Designing an antibody against ThiS

An arginine on a loop of ThiS, a bacterial thiamine biosynthesis protein, was the landmark of this site: both chains of the starting antibody touched it. A lysine sat next to it, and elsewhere the site offered leucine, valine and isoleucine side chains. All structures and binding effects described here were computed, not measured.

Target sequence: MSVVLILRKQEFKIEGTITVKEALKRLNLSPESHLVVRNGELLNENDVLRDGDVVKIVPSISGGGR

Starting antibody variable domains: VH: EVQLVQSGAEVKKPGSSVKVSCKASGGNFRLALISWVRQAPGQGLEWMGVIYVVFDTANYAQKFQGRVTITADESTSTAYMELSSLRSEDTAVYYCARSDLAAPSVDVLAYWGQGTLVTVSS VL: NFMLTQPHSVSESPGKTVTISCTRSSGSIDLAEVQWYQQRPGSAPTTVIYDDTKRPSGVPDRFSGSIDSSSNSASLTISGLKTEDEADYYCQSDALSEPHTVFGGGTKLTVL

Computed backbone of the complex, before any changes:
């Protein structure tokens, strides 16, 4: 099994045991401008994603140079 | 049930500011995304911006950057939109609308306030 | 930034079917949700379709949504038109990686 990350309608699969920060970086998404939600719970960048997790990625910071 | 109740209609002069409130009930306000959408008479819906209540961080449409401020107060479950340097073309109905980080669809504006008419006239 | 383009108006007779288009100017329409809102005069918008094709509770099944990837467009189809369907209809979608929302220009549906 893998971690499934969903951004809008895009679905990404990556191998588990990975931090939120590193998962976002592998997807070429800035950890500074994207949130990750698991089961209605907002995760921070150091939280660990494991195989079988399904999470949402939510854009959070506007792109005004950040 | 989630409900959004907005403050009453306002009449403003050009150059002034207006602050509209949006009181939420039901659900977990901390996980809410509160958008502000306006509609000028006879015109379409125009997105102004959104606040992420959990971060107290707002993002604005480019058109309104520098004139709009969106804030939230968790203790009263109320969001606010303030628009400054008002002009006659800012005459519109202003809606708040709610999305939720915990919902199956974060992107839909699932709940709408009743709207607040702001009239800007000299 | 992107735009969502809708026809300004459509009309049809009771009992017939209409389709309202919503074309995305840039970025793939497949990569973000499309929502549809109904707004009757003097009222706030209400959701009739979300996540491309899903109906909220209470919305009749004669309302349906679809995506056409080849034309980069979404459609709202209303079958069995009733006079109560006379309203303005807006599509809405999001930037693909930014917290930014766009509405279509709106379509006035007249039921004659």
């Amino acid at each position: 099994m893998s971690v499934v990350l969903i951004l809008r309608k895009q679905e990404f699969k990556i191998e588990g045991t990975i931090t939120v920060k590193e998962a976002l970086k592998r997807l070429n998404l800035s950890p500074e401008s994207h949130l990750v939600v698991r089961n209605g719970e907002l995760l921070n960048e150091n939280d660990v994603l494991r195989d079988g997790d399904v999470v949402k990625i939510v854009p959070s910071i506007s792109g005004g140079g950040r | 049930e989630v409900q959004l109740v907005q403050s009453g209609a306002e009449v403003k002069k050009p150059g002034s500011s207006v602050k509209v409130s949006c009181k939420a009930s039901g659900g977990n306000f901390r996980l809410a995304l509160i958008s502000w959408v306006r509609q000028a008479p006879g015109q379409g819906l125009e997105w102004m911006g959104v606040i992420y209540v959990v971060f107290d961080t707002a993002n604005y449409a480019q058109k309104f950057q520098g004139r709009v401020t969106i804030t939230a107060d968790e203790s009263t479950s109320t969001a606010y939109m303030e628009l400054s340097s008002l002009r006659s073309e800012d005459t519109a109905v202003y809606y708040c609308a709610r999305s939720d980080l915990a919902a199956p669809s974060v992107d839909v504006l699932a709940y709408w306030g009743q709207g607040t008419l702001v009239t800007v006239s000299s | 930034n992107f735009m969502l383009t809708q026809p300004h108006s459509v009309s049809e007779s009771p009992g017939k079917t209409v389709t309202i288009s919503c074309t995305r100017s840039s970025g793939s329409i497949d990569l973000a949700e499309v929502q549809w809102y109904q707004q009757r005069p003097g009222s706030a918008p209400t959701t009739v379709i979300y996540d491309d094709t899903k109906r909220p509770s209470g919305v009749p099944d004669r309302f349906s949504g679809s995506i056409d990837s080849s034309s980069n467009s979404a459609s709202l189809t209303i079958s069995g038109l009733k006079t109560e369907d006379e309203a303005d209809y807006y599509c809405q979608s999001d930037a693909l990686s930014e917290p930014h929302t766009v509405f279509g220009g709106g379509t006035k549906l007249t039921v004659l």

Residues are numbered sequentially along each chain, not by an antibody scheme. Each candidate was built from and compared with the reference, the best design up to that point.

1. Heavy-chain Y52H, V54L and F55M altered CDR-H2. Tyr52 had touched target Leu35 and Ser60 and hydrogen-bonded to the Pro59 backbone, while Val54 and Phe55 lay against target Leu42 and Leu35, respectively. The predicted grip stayed much as it was, and so did the reference. His52 kept only the Ser60 contact, while Leu54 and Met55 retained their partners. New contacts with target Ile61 and Ser62 may have offset the losses.

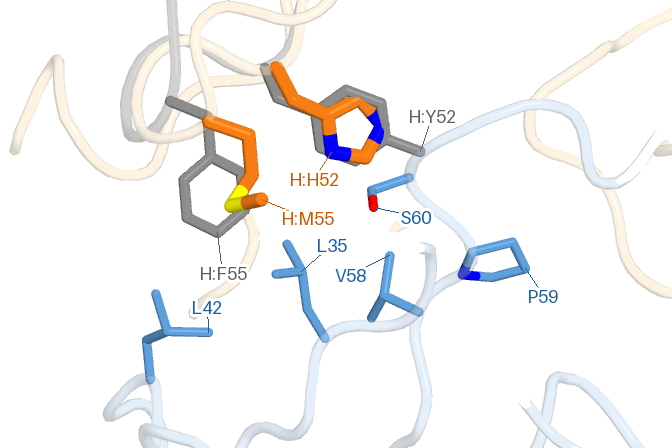
Heavy-chain Y52H and F55M, with old side chains gray, new ones orange, and target residues including Leu35, Pro59 and Ser60 blue. Each close-up shows one of several predicted models, with close polar atoms joined by dashes; the description keeps to bonds found in a majority of the models.

2. Heavy-chain D107W replaced an aspartate salt-bridged to target Arg8, while light-chain E33Q and P99N replaced residues touching target Lys9 and Pro59 through Ile61, respectively. With these in place, predicted binding was weaker than for the reference. No reliable pose emerged, so the lost charge pairing was only a suspect.

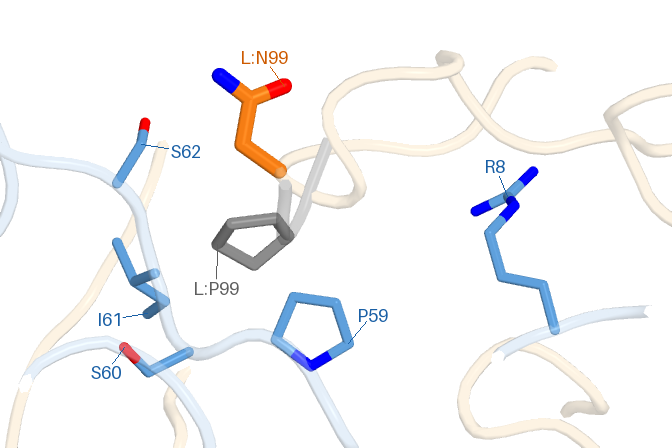
Light-chain P99N with target Arg8 and Pro59 through Ser62.

3. Heavy-chain D107Q and light-chain P99F changed two of the same positions, alongside light-chain S97L, where serine had grazed target Leu7, His34 and Pro59. Modelled binding appeared diminished. The complex was too uncertain to interpret, and no single edit could be blamed.

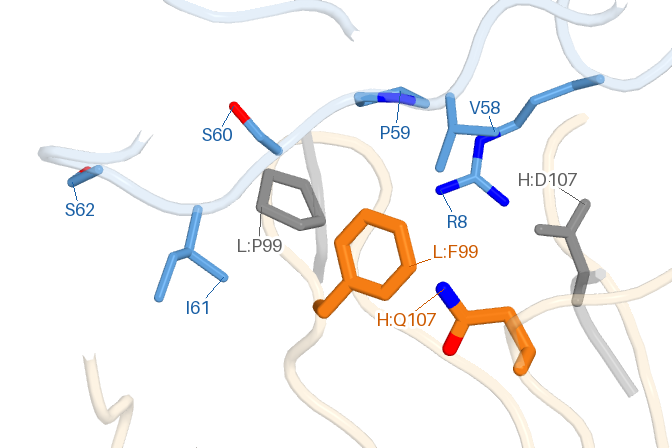
Light-chain P99F and heavy-chain D107Q with target Arg8 and Val58 through Ser62.

4. Light-chain D94E lengthened a CDR-L3 acid that rested against target Arg8. The computed grip was essentially unchanged, and the edit was set aside. Glutamate kept both the charge and the contact, suggesting room for an extra methylene.

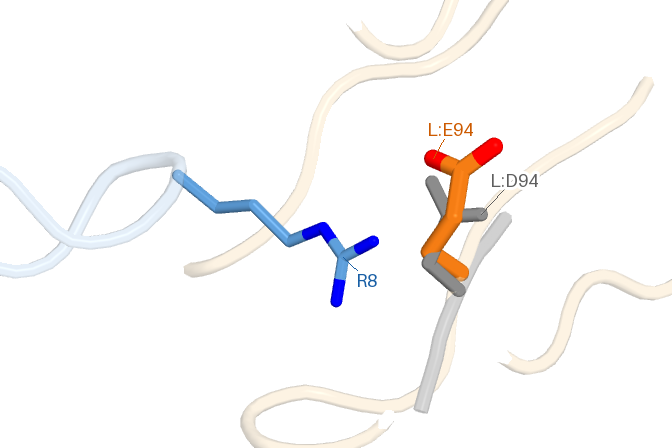
Light-chain D94E with target Arg8.

5. Light-chain L96A trimmed a CDR-L3 leucine that only brushed target Leu7 and Arg8. With alanine in place, predicted binding was stronger, and this candidate became the reference. Alanine skimmed the same residues plus target Gln10, while heavy-chain Asn59 stopped packing against target Ile61. A smaller side chain may have let the loop settle, though the contacts offered no clear explanation.

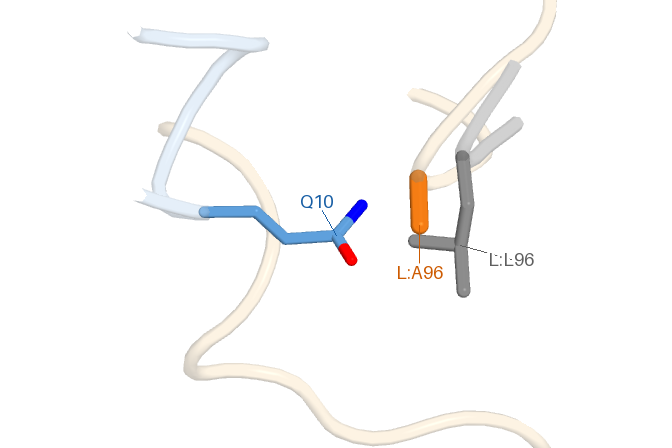
Light-chain L96A with target Gln10.

6. Heavy-chain D107Q, now alone, neutralized the CDR-H3 aspartate paired with target Arg8. In its presence, modelled binding appeared greatly diminished. The antibody could not be placed with confidence. Glutamine can form hydrogen bonds but not a salt bridge, so the negative charge probably mattered.

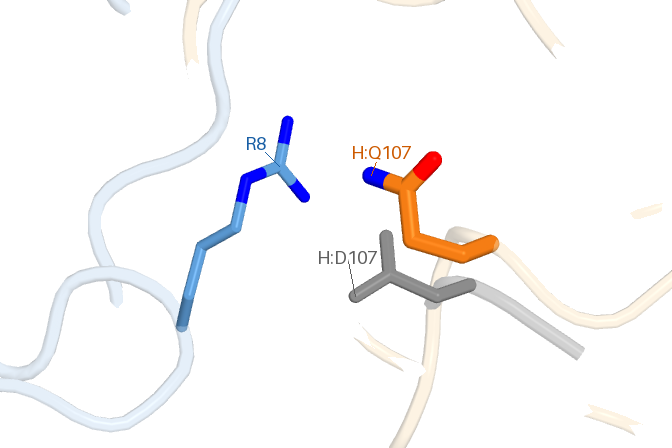
Heavy-chain D107Q with target Arg8.

7. Heavy-chain V54W put a large ring where valine had met target Leu42. The predicted grip loosened. Tryptophan still touched Leu42, and heavy-chain Asn59 regained target Ile61. The ring found no additional partner and may have been too bulky to sit comfortably.

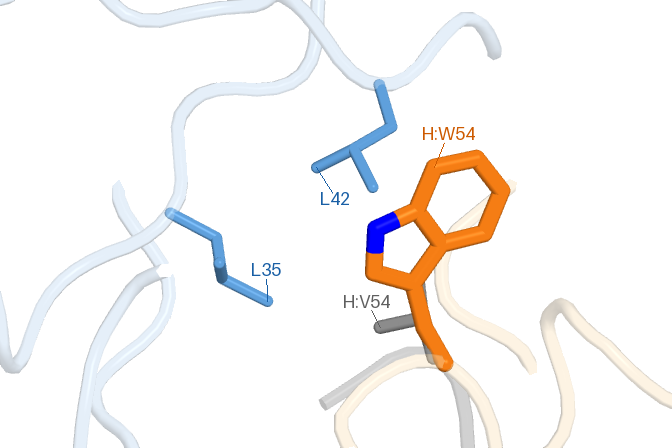
Heavy-chain V54W with target Leu35 and Leu42.

8. Heavy-chain N59D replaced a CDR-H2 amide that hydrogen-bonded to the backbone of target Ser60 and Ser62. With aspartate there, computed binding was far weaker than for the reference. Both bonds gave way to packing against target Ile61, plausibly because aspartate cannot donate a hydrogen bond to a carbonyl. The light chain also gained a backbone bond to target Arg8 but lost one to Lys9, along with a Ser62 contact.

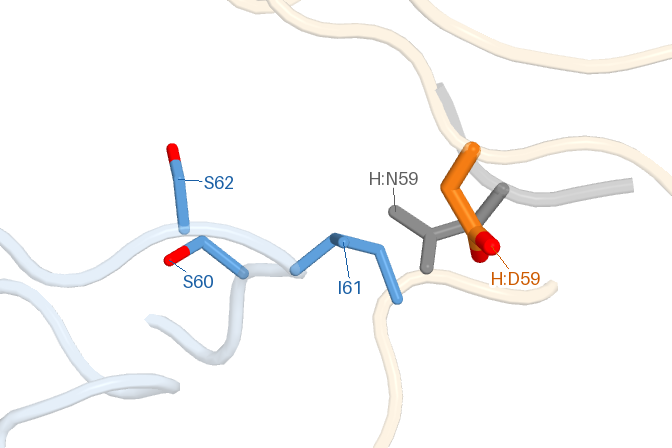
Heavy-chain N59D with target Ser60, Ile61 and Ser62.

9. Light-chain A95F enlarged a CDR-L3 residue whose backbone hydrogen-bonded to target Arg8. Binding appeared diminished in the model. That bond survived and Arg8 gained contacts, including a salt bridge with light-chain Asp94, but light-chain Leu31 lost its backbone bond to target Lys9. The ring may have displaced the neighbouring loops.

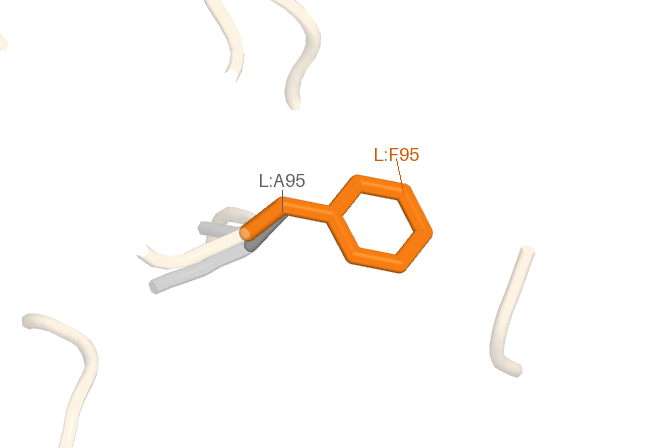
Light-chain A95F, with no target residue close enough to draw.

10. Heavy-chain D107F and light-chain D51N removed acids paired with target Arg8 and Lys9, respectively, while light-chain P99E replaced the proline lying along target Pro59 through Ser62. The predicted grip loosened sharply. No trustworthy pose resulted. Removing two salt-bridge partners was a plausible cause, though the edits could not be separated.

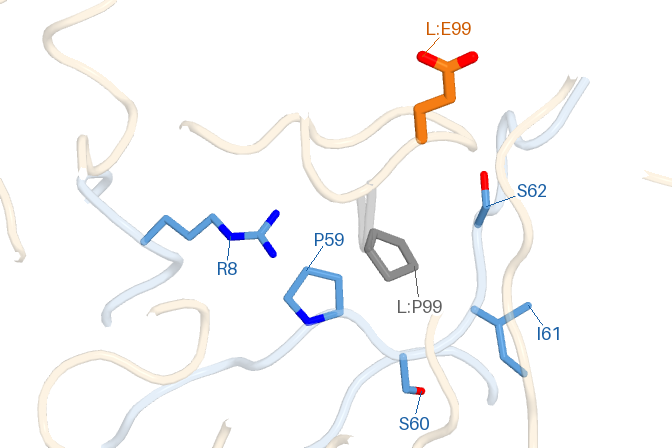
Light-chain P99E, overlaid on the reference pose, with target Arg8 and Pro59 through Ser62.

11. Heavy-chain Y52I replaced the tyrosine that touched target Pro59 and Ser60 and hydrogen-bonded to the Pro59 backbone. With isoleucine in place, predicted binding was stronger, making this the new reference. Only the Ser60 contact remained, as with histidine earlier, so contacts alone did not explain the gain. A compact, nonpolar side chain may simply have fitted more easily.

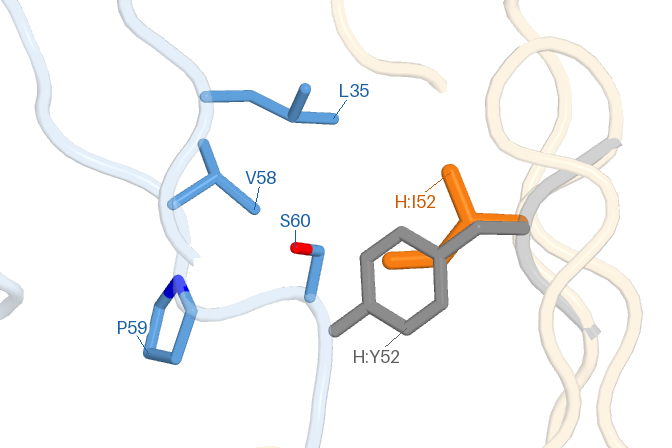
Heavy-chain Y52I with target Leu35, Val58, Pro59 and Ser60.

12. Heavy-chain V54M changed the contact with target Leu42, while light-chain A32Q and E33W enlarged two CDR-L1 residues that grazed target Lys9, with Ala32 also near Arg8. Modelled binding appeared greatly diminished. Met54 kept its partner, and Gln32 and Trp33 each engaged Arg8 and Lys9. Despite further new contacts, light-chain Asp51 lost its salt bridge, and light-chain Ser97 and Glu98 lost hydrogen bonds. Added bulk may have disrupted this polar network.

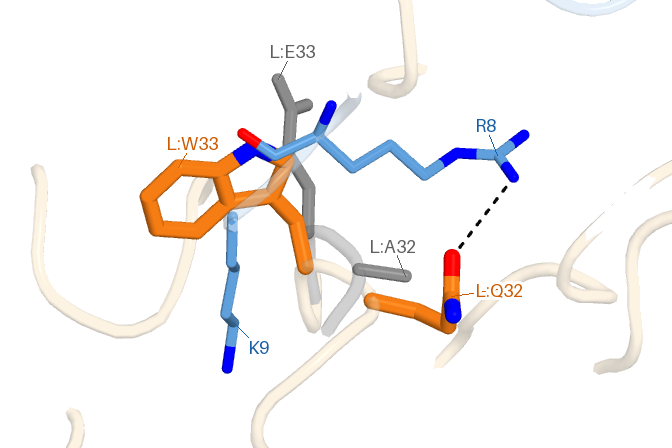
Light-chain A32Q and E33W with target Arg8 and Lys9.

13. Heavy-chain L31M and F55V came with light-chain S97R. Leu31 had scarcely reached target Leu42, Phe55 had covered target Leu35, Ser60 and Ile61, and Ser97 had hydrogen-bonded to target Gln10. The predicted grip tightened, and all three edits entered the reference. Met31 lay against Leu42, Val55 merely brushed Leu35, and Arg97 kept the Gln10 bond while reaching target Leu7. The longer side chains may have outweighed the lost ring, but none was tested alone.

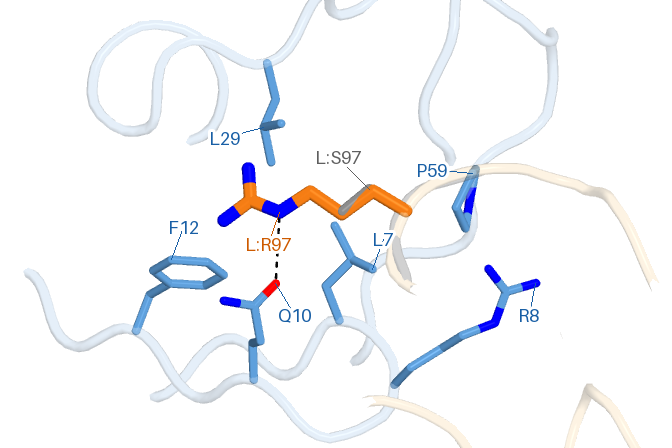
Light-chain S97R with target residues including Leu7, Gln10 and Phe12.

14. Heavy-chain P104D put an acid where a CDR-H3 proline had skimmed target Lys56. Computed binding was about the same as for the reference, which was retained. Asp104 hydrogen-bonded to Lys56 through its backbone but formed no salt bridge, perhaps explaining why the charge added little.

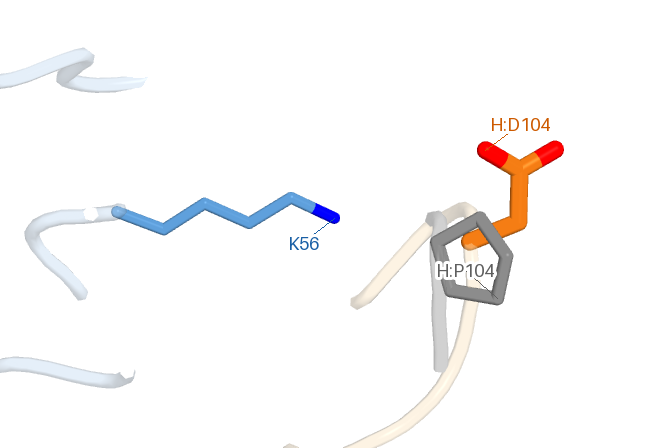
Heavy-chain P104D with target Lys56.

15. Light-chain D30N neutralized a CDR-L1 aspartate at the fringe of target Lys9. Modelled binding appeared unaffected, and the edit was not kept. Asparagine was just as peripheral, suggesting that this charge contributed little.

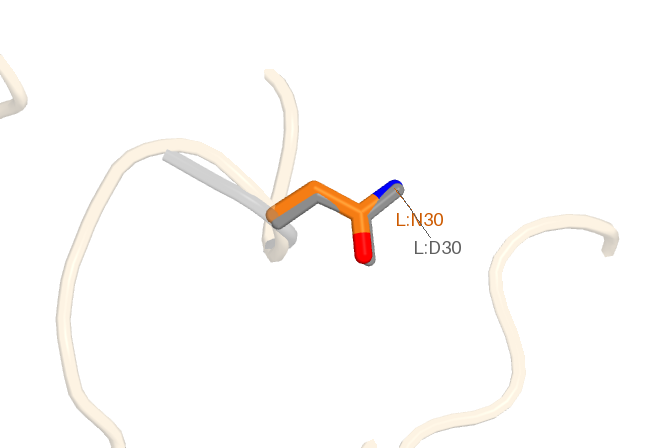
Light-chain D30N, with no target residue close enough to draw.

16. Light-chain L31D replaced a leucine that touched target Gln10 and shared a backbone hydrogen bond with target Lys9. The predicted grip held steady, and the reference stood. Both contacts disappeared, as did the light-chain Asp51 salt bridge. New packing may have compensated: light-chain Glu33 met target Arg8 and Lys9, and heavy-chain Val106 met target Lys56.

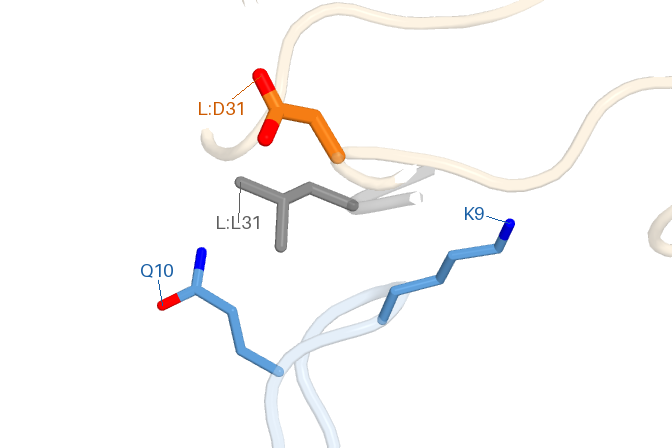
Light-chain L31D with target Lys9 and Gln10.

17. Light-chain D52Y replaced one of two CDR-L2 aspartates salt-bridged to target Lys9. With tyrosine in place, predicted binding roughly matched the reference, and the edit was left out. The ring rested against Lys9, which, together with new heavy-chain contacts to target Leu35 and Lys56, may have balanced the lost bridge.

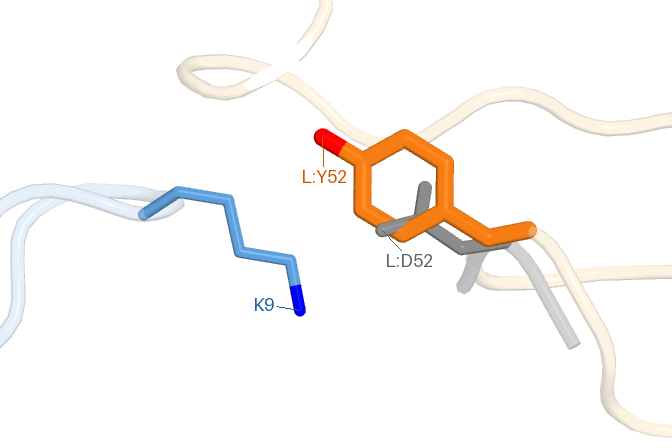
Light-chain D52Y with target Lys9.

The best design overall was candidate 13, predicted to bind far better than the start, with a confidently modelled interface. It carried heavy-chain L31M, Y52I and F55V, and light-chain L96A and S97R.

Final sequences: VH: EVQLVQSGAEVKKPGSSVKVSCKASGGNFRMALISWVRQAPGQGLEWMGVIIVVVDTANYAQKFQGRVTITADESTSTAYMELSSLRSEDTAVYYCARSDLAAPSVDVLAYWGQGTLVTVSS VL: NFMLTQPHSVSESPGKTVTISCTRSSGSIDLAEVQWYQQRPGSAPTTVIYDDTKRPSGVPDRFSGSIDSSSNSASLTISGLKTEDEADYYCQSDAAREPHTVFGGGTKLTVL

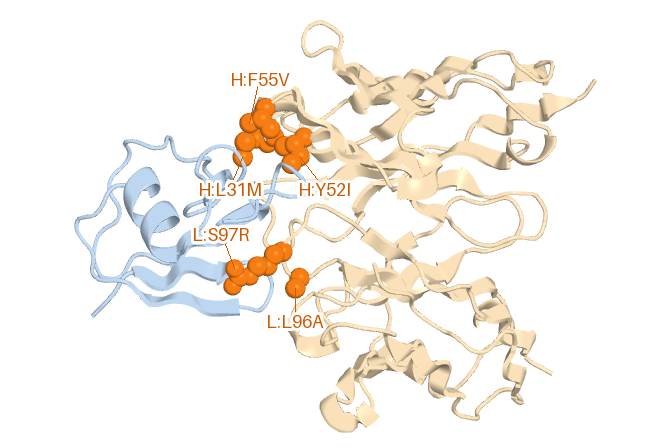
The final complex, with the target pale blue, the antibody pale orange, and side chains that differ from the start as orange spheres.

Against ThiS, the predictions most clearly favored an acid at heavy-chain 107 for target Arg8 and a hydrogen-bond donor at heavy-chain 59 for the target backbone at Ser60 and Ser62. The best design also offered light-chain Asp51 and Asp52 to target Lys9, although either bridge could be lost when other contacts appeared. Light-chain Pro99 lay along target Pro59 through Ser62, but was never edited alone.

Around these polar contacts, the predictions favored modest nonpolar side chains: heavy-chain Ile52 by target Ser60, heavy-chain Met31 and Val54 against target Leu42, and alanines at light-chain 95 and 96. Heavy-chain Leu101 and Val106, both unedited, covered target Val58, while the long, polar light-chain Arg97 spanned target Leu7 and Gln10. The changes to avoid were neutralizing heavy-chain 107, making heavy-chain 59 acidic, and placing large rings at heavy-chain 54 or light-chain 95, even when new contacts came with them.